The target is a type II toxin-antitoxin system RelE/ParE family toxin from a Chloroflexia bacterium.

Target sequence: MSARRIAVELSGAALRDVDGILLHTRRTWGKGQQTVYRAVIYQMLEMLSQHPLAGGPRDDLFPGCRGMQIEQHVIYYYQPNDTTIVVRRILHSRQDASAAVQDPGR

Starting nanobody, numbered sequentially along the chain: QVQLVESGGGSVQAGGSLRLSCAASGSISSIYTMGWFRQAPGKEREGVAALNTRRGTTYYADSVKGRFTVSLDNAKNTVYLQMNSLKPEDTALYYCAAGDPRTTVPPFPEGVDYWGQGTQVTVSA

A model of the two together, with the target as the first chain:
Amino acid sequence: MSARRIAVELSGAALRDVDGILLHTRRTWGKGQQTVYRAVIYQMLEMLSQHPLAGGPRDDLFPGCRGMQIEQHVIYYYQPNDTTIVVRRILHSRQDASAAVQDPGR
Amino acid sequence: QVQLVESGGGSVQAGGSLRLSCAASGSISSIYTMGWFRQAPGKEREGVAALNTRRGTTYYADSVKGRFTVSLDNAKNTVYLQMNSLKPEDTALYYCAAGDPRTTVPPFPEGVDYWGQGTQVTVSA
């Protein structure tokens, strides 16, 4: 059977997180590092589509939540079904996730 | 538990050179990244140069690449910033930074564990 492809969808908040991270990178280190970090983030999103259980459980945030660290950030995500991953937030590893990552179902 | 002491700041004419030093003391075995940030009045703090203390990998902001060199003296636990071809735009308070992020990219300020007090660099036209 052809490889099952799990769709990775970024929430509106996660899309804004990516934009903010890349702007912060450009402002802190410049366009060269911005290009590098963009590639790092998207490569890890592709890895999630192949390995949806790669992140560790974060049920403390909400049931089914997983977190996967990529360099200095954590991707917080869940699977609403067997074929889809939804990325809720992408936050700096030092940010308080409990305030920023909210239950998508309630 | 880690102290960072900067020195070497001062005033120079455009085109001149300065060398900043940052001596680290205390519980330094937990430090994996050291480097320099700077902040000019009314601007956000920005990265200048950093290095990984284990691998020796160096990183530079686009604005200083080719003009500044960061280096480490492991025996003295001292990081240096050699600043050549200085421009008025380099005028800022320069901060030594150190932390534990074991990453392959340069640190963001929010990932820095220890900051120095800062040393002023002023470059006149």

Every structure and outcome here comes from computation, not from measurement.

Q: Following A50->R + D113->N in the nanobody, how does predicted binding compare with the starting design?

A: It is predicted to be far worse, so the starting design stays. A50, in CDR2, only grazes the target's W29, while D113, in CDR3, forms a salt bridge with the target's R94. The mutant has no reliable modelled pose. Crowding by arginine and loss of the charge pair are both plausible causes.

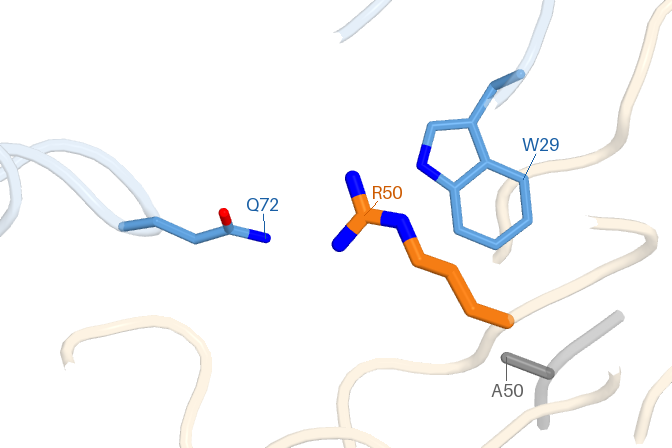
A50->R near the target's W29 and Q72, with the old side chain gray, the new one orange and target residues blue. Each close-up shows one of several predicted models, with close polar atoms joined by dashes; the description keeps to bonds found in a majority of the models.

Q: Could G99->M + T104->S, both in CDR3, weaken the interaction with the target?

A: Unlikely; the pair is predicted to strengthen it, and this becomes the best design so far. G99 has no steady contact, and methionine just reaches the target's Q72. Serine keeps threonine's hydroxyl and both the side-chain and backbone hydrogen bonds to the target's E71. Such small contact differences do not clearly explain the gain.

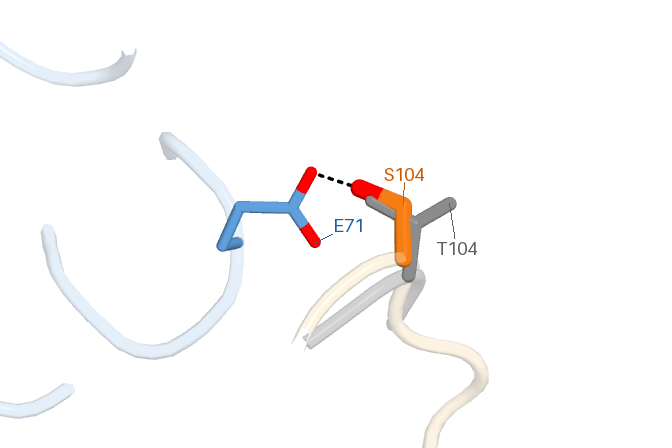
T104->S beside the target's E71.

Q: Is predicted binding preserved, improved or reduced following T103->E + D113->Y?

A: Greatly reduced, and neither change is kept. In CDR3, T103 brushes the target's E71 and Q72, and glutamate settles against Q72. Tyrosine at 113 lies against the target's R94 but cannot replace the salt bridge. The binder's V112 gains a backbone hydrogen bond to R94, while its A61 and P109 lose contact with the target's W29 and T28. The missing charge pair may contribute.

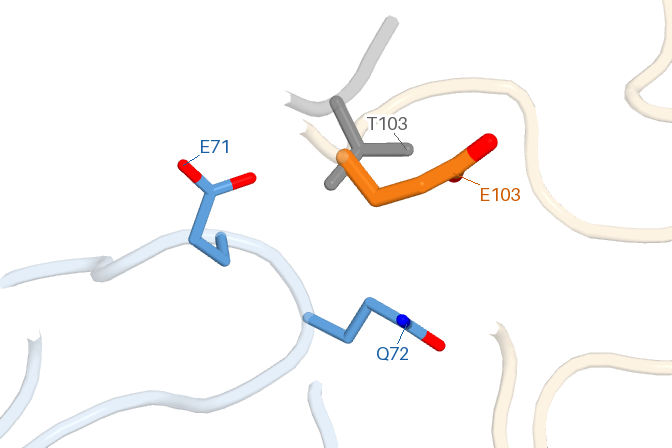
T103->E with the target's E71 and Q72.

Q: Claim: the P107->H + E110->N mutant is a better binder than the best design so far. Agree or disagree?

A: Disagree; it is predicted to bind far worse and is dropped. In CDR3, P107 rests on the target's W29 and hydrogen-bonds to it through the backbone. E110 hydrogen-bonds to the target's H24 and lies against H24 and H92. No dependable pose emerges, perhaps because histidine lacks proline's rigidity or asparagine lacks glutamate's reach and charge.

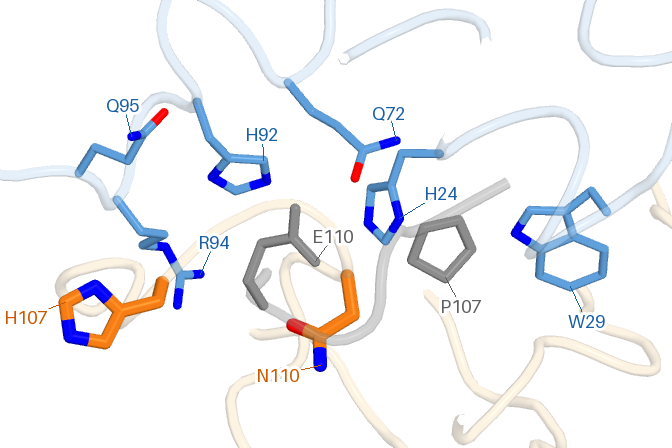
P107->H + E110->N overlaid on the earlier pose, with target residues including H24, W29 and H92.

Q: After S104->T + P109->V, does the binder bind the target more or less avidly?

A: Much less avidly, by prediction, so both changes are discarded. Threonine, the original residue at 104, keeps both bonds to the target's E71. P109, in CDR3, sits on the target's T28, whereas valine only skims H24. The binder's F108 gains the target's I21 but loses T25, and the binder's A61 and E110 also lose packing. This suggests that proline holds the loop in register, though its effect is not isolated.

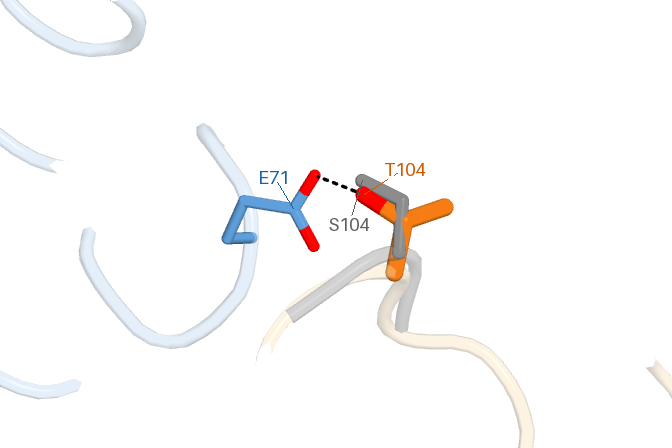
S104->T next to the target's E71.

Q: Following T103->Q + E110->W, how does the binder compare with the best design so far?

A: Its predicted binding is far worse, and it is set aside. T103 makes only light contact with the target's E71 and Q72, but E110 supplies a hydrogen bond to the target's H24. The mutant cannot be placed reliably. A bulky tryptophan may fit poorly by the target's H24 and H92, although the glutamine could also matter.

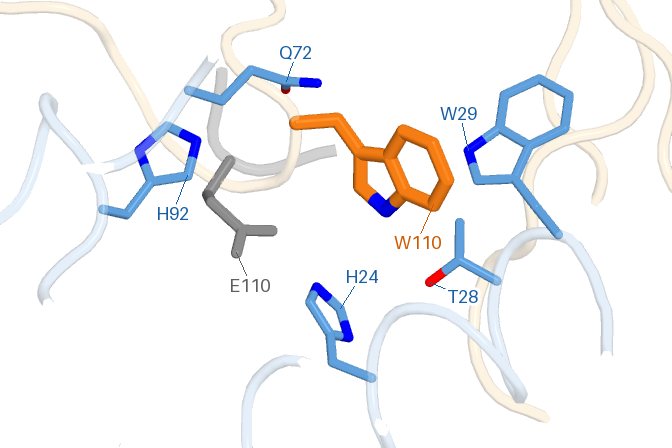
E110->W superimposed on the earlier pose, with target residues including H24, T28 and H92.

Q: Could P106->A + P109->R weaken the interaction with the target?

A: Yes, the prediction is a large weakening, and neither is kept. P106, in CDR3, lies against the target's W29 and Q33, with a backbone hydrogen bond to Q72, and P109 covers the target's T28. The model finds no trustworthy pose. Alanine offers less nonpolar surface, and replacing two prolines may loosen the loop.

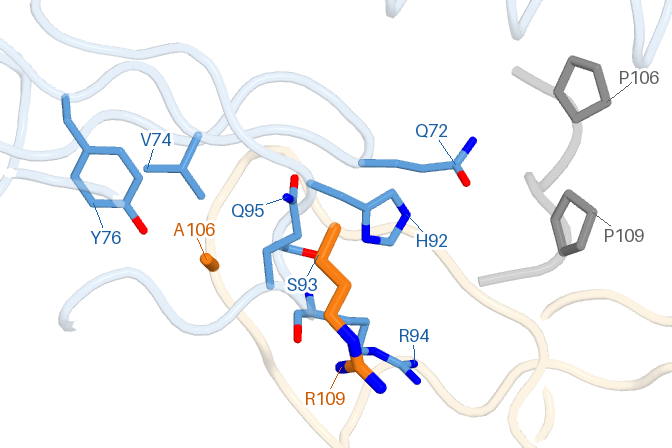
P106->A + P109->R laid onto the earlier pose, with target residues including Q72, H92 and R94.

Q: Is binding preserved, improved or reduced following S104->T + P107->I?

A: Sharply reduced in the prediction, so the best design so far stands. The binder moves to a different pose. Position 104 gives up its bonds to the target's E71 and merely grazes V8, while position 107 leaves the target's W29 for V18. Since threonine supports the original pose in the starting design, losing P107 is the likelier cause.

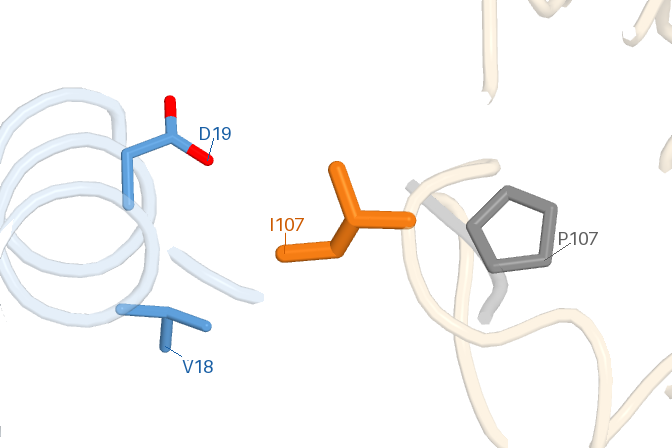
P107->I near the target's V18 and D19, with the old binder laid onto the new pose.

Q: Claim: the P106->M + G111->S mutant is a better binder than the best design so far. Agree or disagree?

A: Agree; it is predicted to bind better, and both changes carry forward. Methionine retains proline's contacts and extends to the target's T25 and Y37, as suits a long, flexible, nonpolar side chain. In CDR3, G111 offers only a backbone hydrogen bond to the target's R94; serine keeps it and adds hydrogen bonds to Q72 and H92. The binder's E46 also gains packing on the target's T28, and its T103 a hydrogen bond to Q72. Either change, or both, could account for the gain.

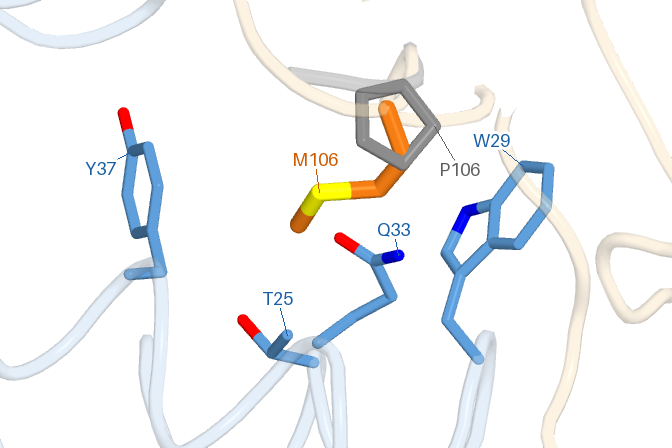
P106->M among the target's T25, W29, Q33 and Y37.

Q: After V105->Y + E110->D, does the binder bind the target more or less avidly?

A: Far less avidly, the model suggests, and the mutant is dropped. V105, in CDR3, touches the target's Y37 and E71, and tyrosine adds V36 and V40. Aspartate at 110 keeps the charge and the contact with the target's H92 but loses H24 entirely, probably because it is shorter. The added contacts may not offset that loss, or the tyrosine may itself fit badly.

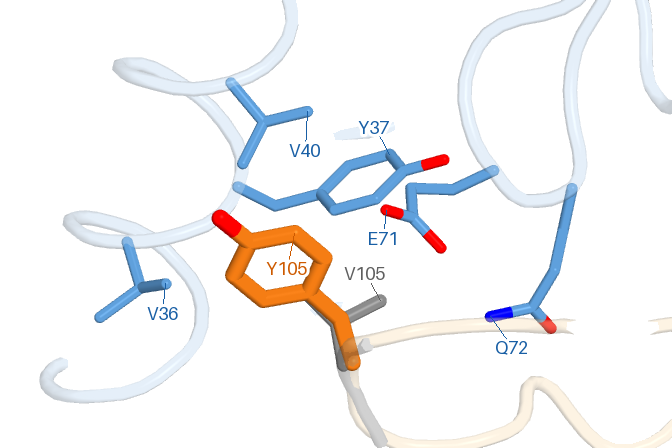
V105->Y with the target's V36, Y37, V40, E71 and Q72.

Q: Following Y59->F + S111->A, how does the binder compare with the best design so far?

A: It is expected to bind far worse, so both hydroxyls stay. Y59, in CDR2, brushes the target's W29 and Q33, while phenylalanine makes no steady contact. Alanine at 111 keeps the backbone bond to the target's R94 but cannot hydrogen-bond to Q72 and H92 as serine does. The binder's M106 also loses the target's T25 and Y37, hinting that these polar contacts help seat the loop.

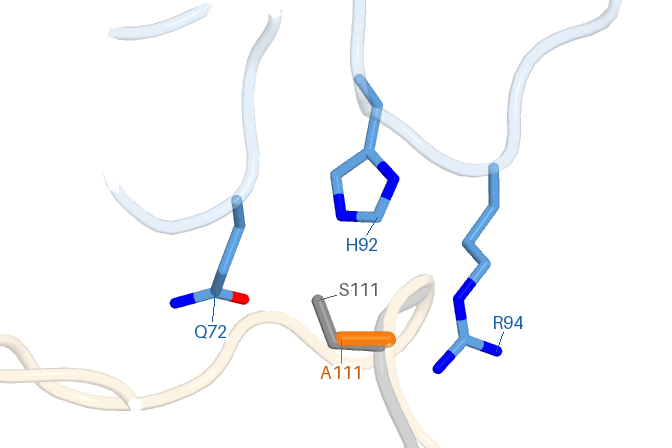
S111->A with the target's Q72, H92 and R94.

Q: Could D100->A + S104->D weaken the interaction with the target?

A: Unlikely; predicted binding improves, making this the best design so far. Neither residue at CDR3 position 100 contacts the target steadily. Aspartate at 104 keeps the backbone bond to the target's E71, but trades serine's side-chain bond for a nearby like charge, which is normally unfavorable. The contacts do not explain the improvement.

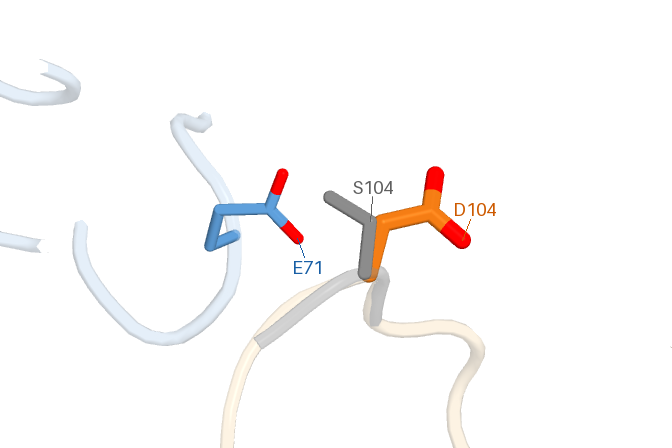
S104->D beside the target's E71.

Q: Is predicted binding preserved, improved or reduced following M106->T + F108->L?

A: Reduced, and neither change is kept. Threonine at 106 gains a hydrogen bond to the target's Q33 but no longer reaches T25 or Y37. F108, in CDR3, nestles among the target's H24, T25, Y37, Q72 and H73, whereas leucine packs against only H24 and T28. Both backbone bonds to Q72 survive, but the binder's T103 loses that residue. The smaller side chains probably leave this patch underfilled.

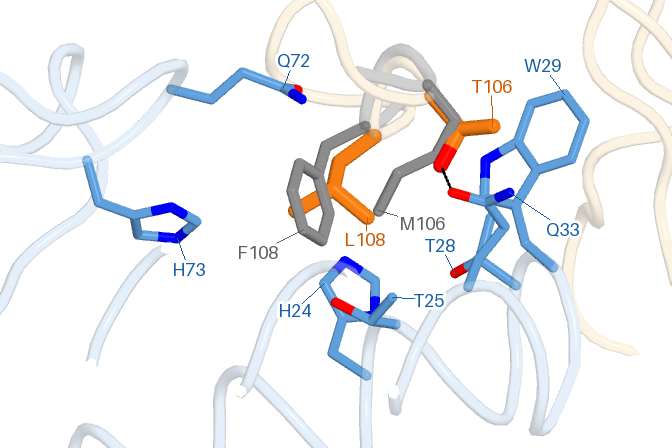
M106->T + F108->L with target residues including H24, T25, W29, Q33 and Q72.

Q: Claim: the R102->N + T103->S mutant is a better binder than the best design so far. Agree or disagree?

A: Disagree; predicted binding is about equal, and the mutant is not adopted. CDR3 position 102 has no steady target contact with either residue. At 103, serine reproduces threonine's hydrogen bonds to the target's E71 and Q72 and its packing on Q72, so a small hydroxyl side chain appears sufficient.

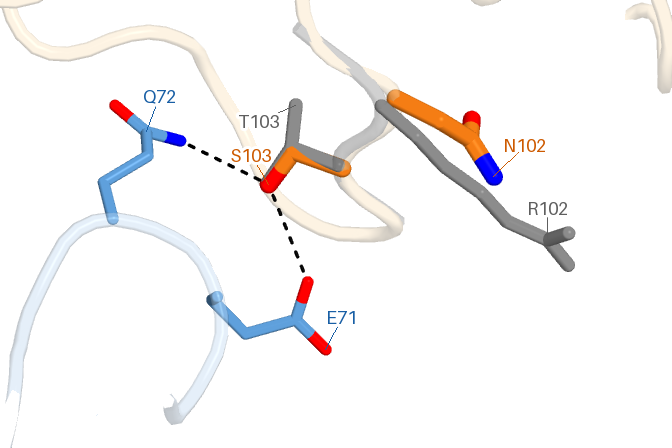
R102->N + T103->S with the target's E71 and Q72.

Q: After P107->T + P109->E, does the binder bind the target more or less avidly?

A: Much less avidly, according to the prediction, so both prolines stay. They lie against the target's W29 and T28 respectively, and the mutant yields no convincing pose. More flexible, polar residues may sacrifice both the loop's shape and its snug packing on the target's helix.

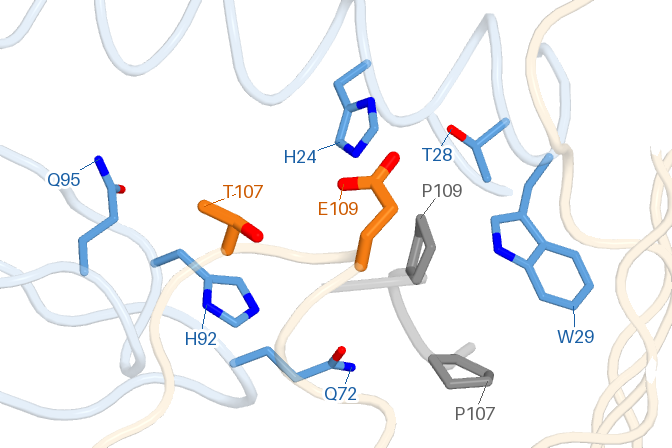
P107->T + P109->E overlaid on the earlier pose, with target residues including H24, T28 and W29.

Q: Following Y59->S + S111->E, how does the binder compare with the best design so far?

A: It is predicted to bind far worse and is discarded, with no reliable pose to inspect. Serine removes the ring of Y59 that skims the target's W29 and Q33. At 111, glutamate may be too long for the spot where serine bridges the target's Q72 and H92, even with the positive R94 nearby.

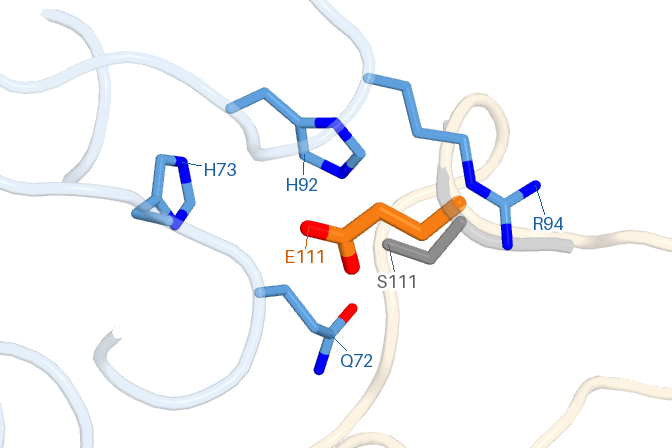
S111->E superimposed on the earlier pose, with the target's Q72, H73, H92 and R94.

Q: Could Y59->F + S111->N weaken the interaction with the target?

A: Yes, it is predicted to, and neither change is kept. F59 keeps tyrosine's light contacts. N111 still bonds to the target's H92 and R94 and touches Q72, but loses the hydrogen bond to it. The binder's M99 and T103 also lose Q72, though its E110 gains a backbone bond to the target's R94. Asparagine seems to replace serine only partly.

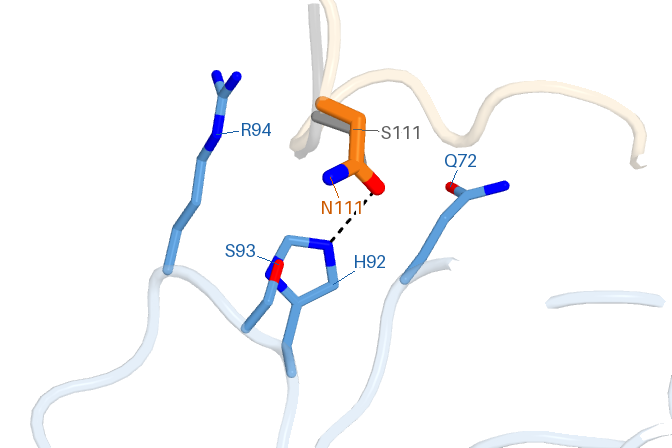
S111->N with the target's Q72, H92, S93 and R94.

Q: Is predicted binding preserved, improved or reduced following P109->L + D113->G?

A: Greatly reduced, and the mutant is dropped. Leucine at 109 contacts the target's H24 instead of T28, and glycine at 113 forfeits the salt bridge to the target's R94. The binder's E110 loses the target's H24, and its F108 swaps the target's T25 for I21, echoing the mutant with valine at 109. A new backbone bond from the binder's V112 to R94 apparently does not compensate.

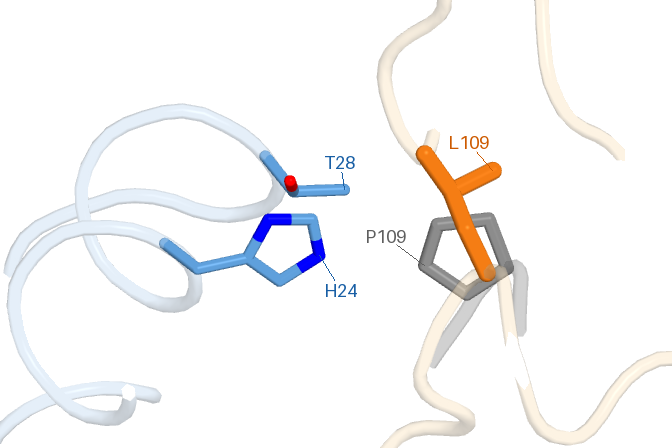
P109->L with the target's H24 and T28.

The best design overall carries G99->M + D100->A + T104->D + P106->M + G111->S. It has a confidently modelled interface and is predicted to bind far better than the start.

Final sequence: QVQLVESGGGSVQAGGSLRLSCAASGSISSIYTMGWFRQAPGKEREGVAALNTRRGTTYYADSVKGRFTVSLDNAKNTVYLQMNSLKPEDTALYYCAAMAPRTDVMPFPESVDYWGQGTQVTVSA

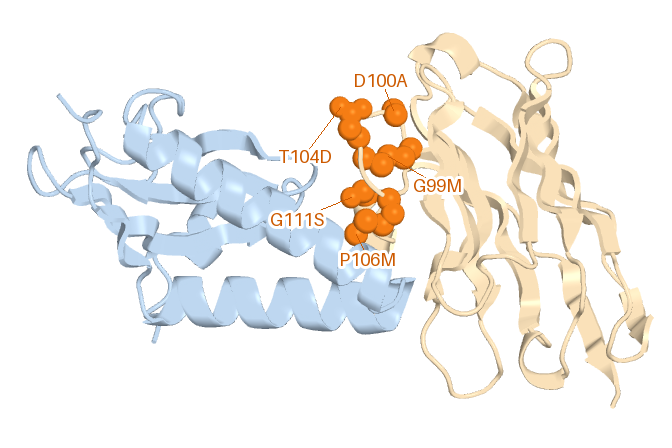
The final complex, with the target pale blue, the binder pale orange and side chains that differ from the start as orange spheres.

The predictions favor a binder that grips the target's helical face around W29 and the neighboring E71, Q72, H92 and R94. Framework residues F37, E46, G47, A61 and D62 hold the target's T28 to G32 stretch, though none was varied. CDR3 supplies the rest, and because changes came in pairs, its individual preferences are inferences.

The favored core has a long nonpolar methionine at 106, an aromatic ring at 108, and prolines at 107 and 109 against the target's W29 and T28. Around it, the predictions favor a small hydroxyl side chain at 103, glutamate at 110 to reach the target's H24, serine at 111 to bridge Q72 and H92, and aspartate at 113 to pair with R94. Position 104 accepts several small polar residues that keep its backbone bond to the target's E71, and 102 tolerates asparagine.

They disfavor replacing the prolines at 107 or 109, shrinking 106 and 108, removing the charge at 113, or changing the side chains at 110 and 111 from glutamate and serine. Extra contacts from added bulk, as with tyrosine at 105, do not ensure better predicted binding.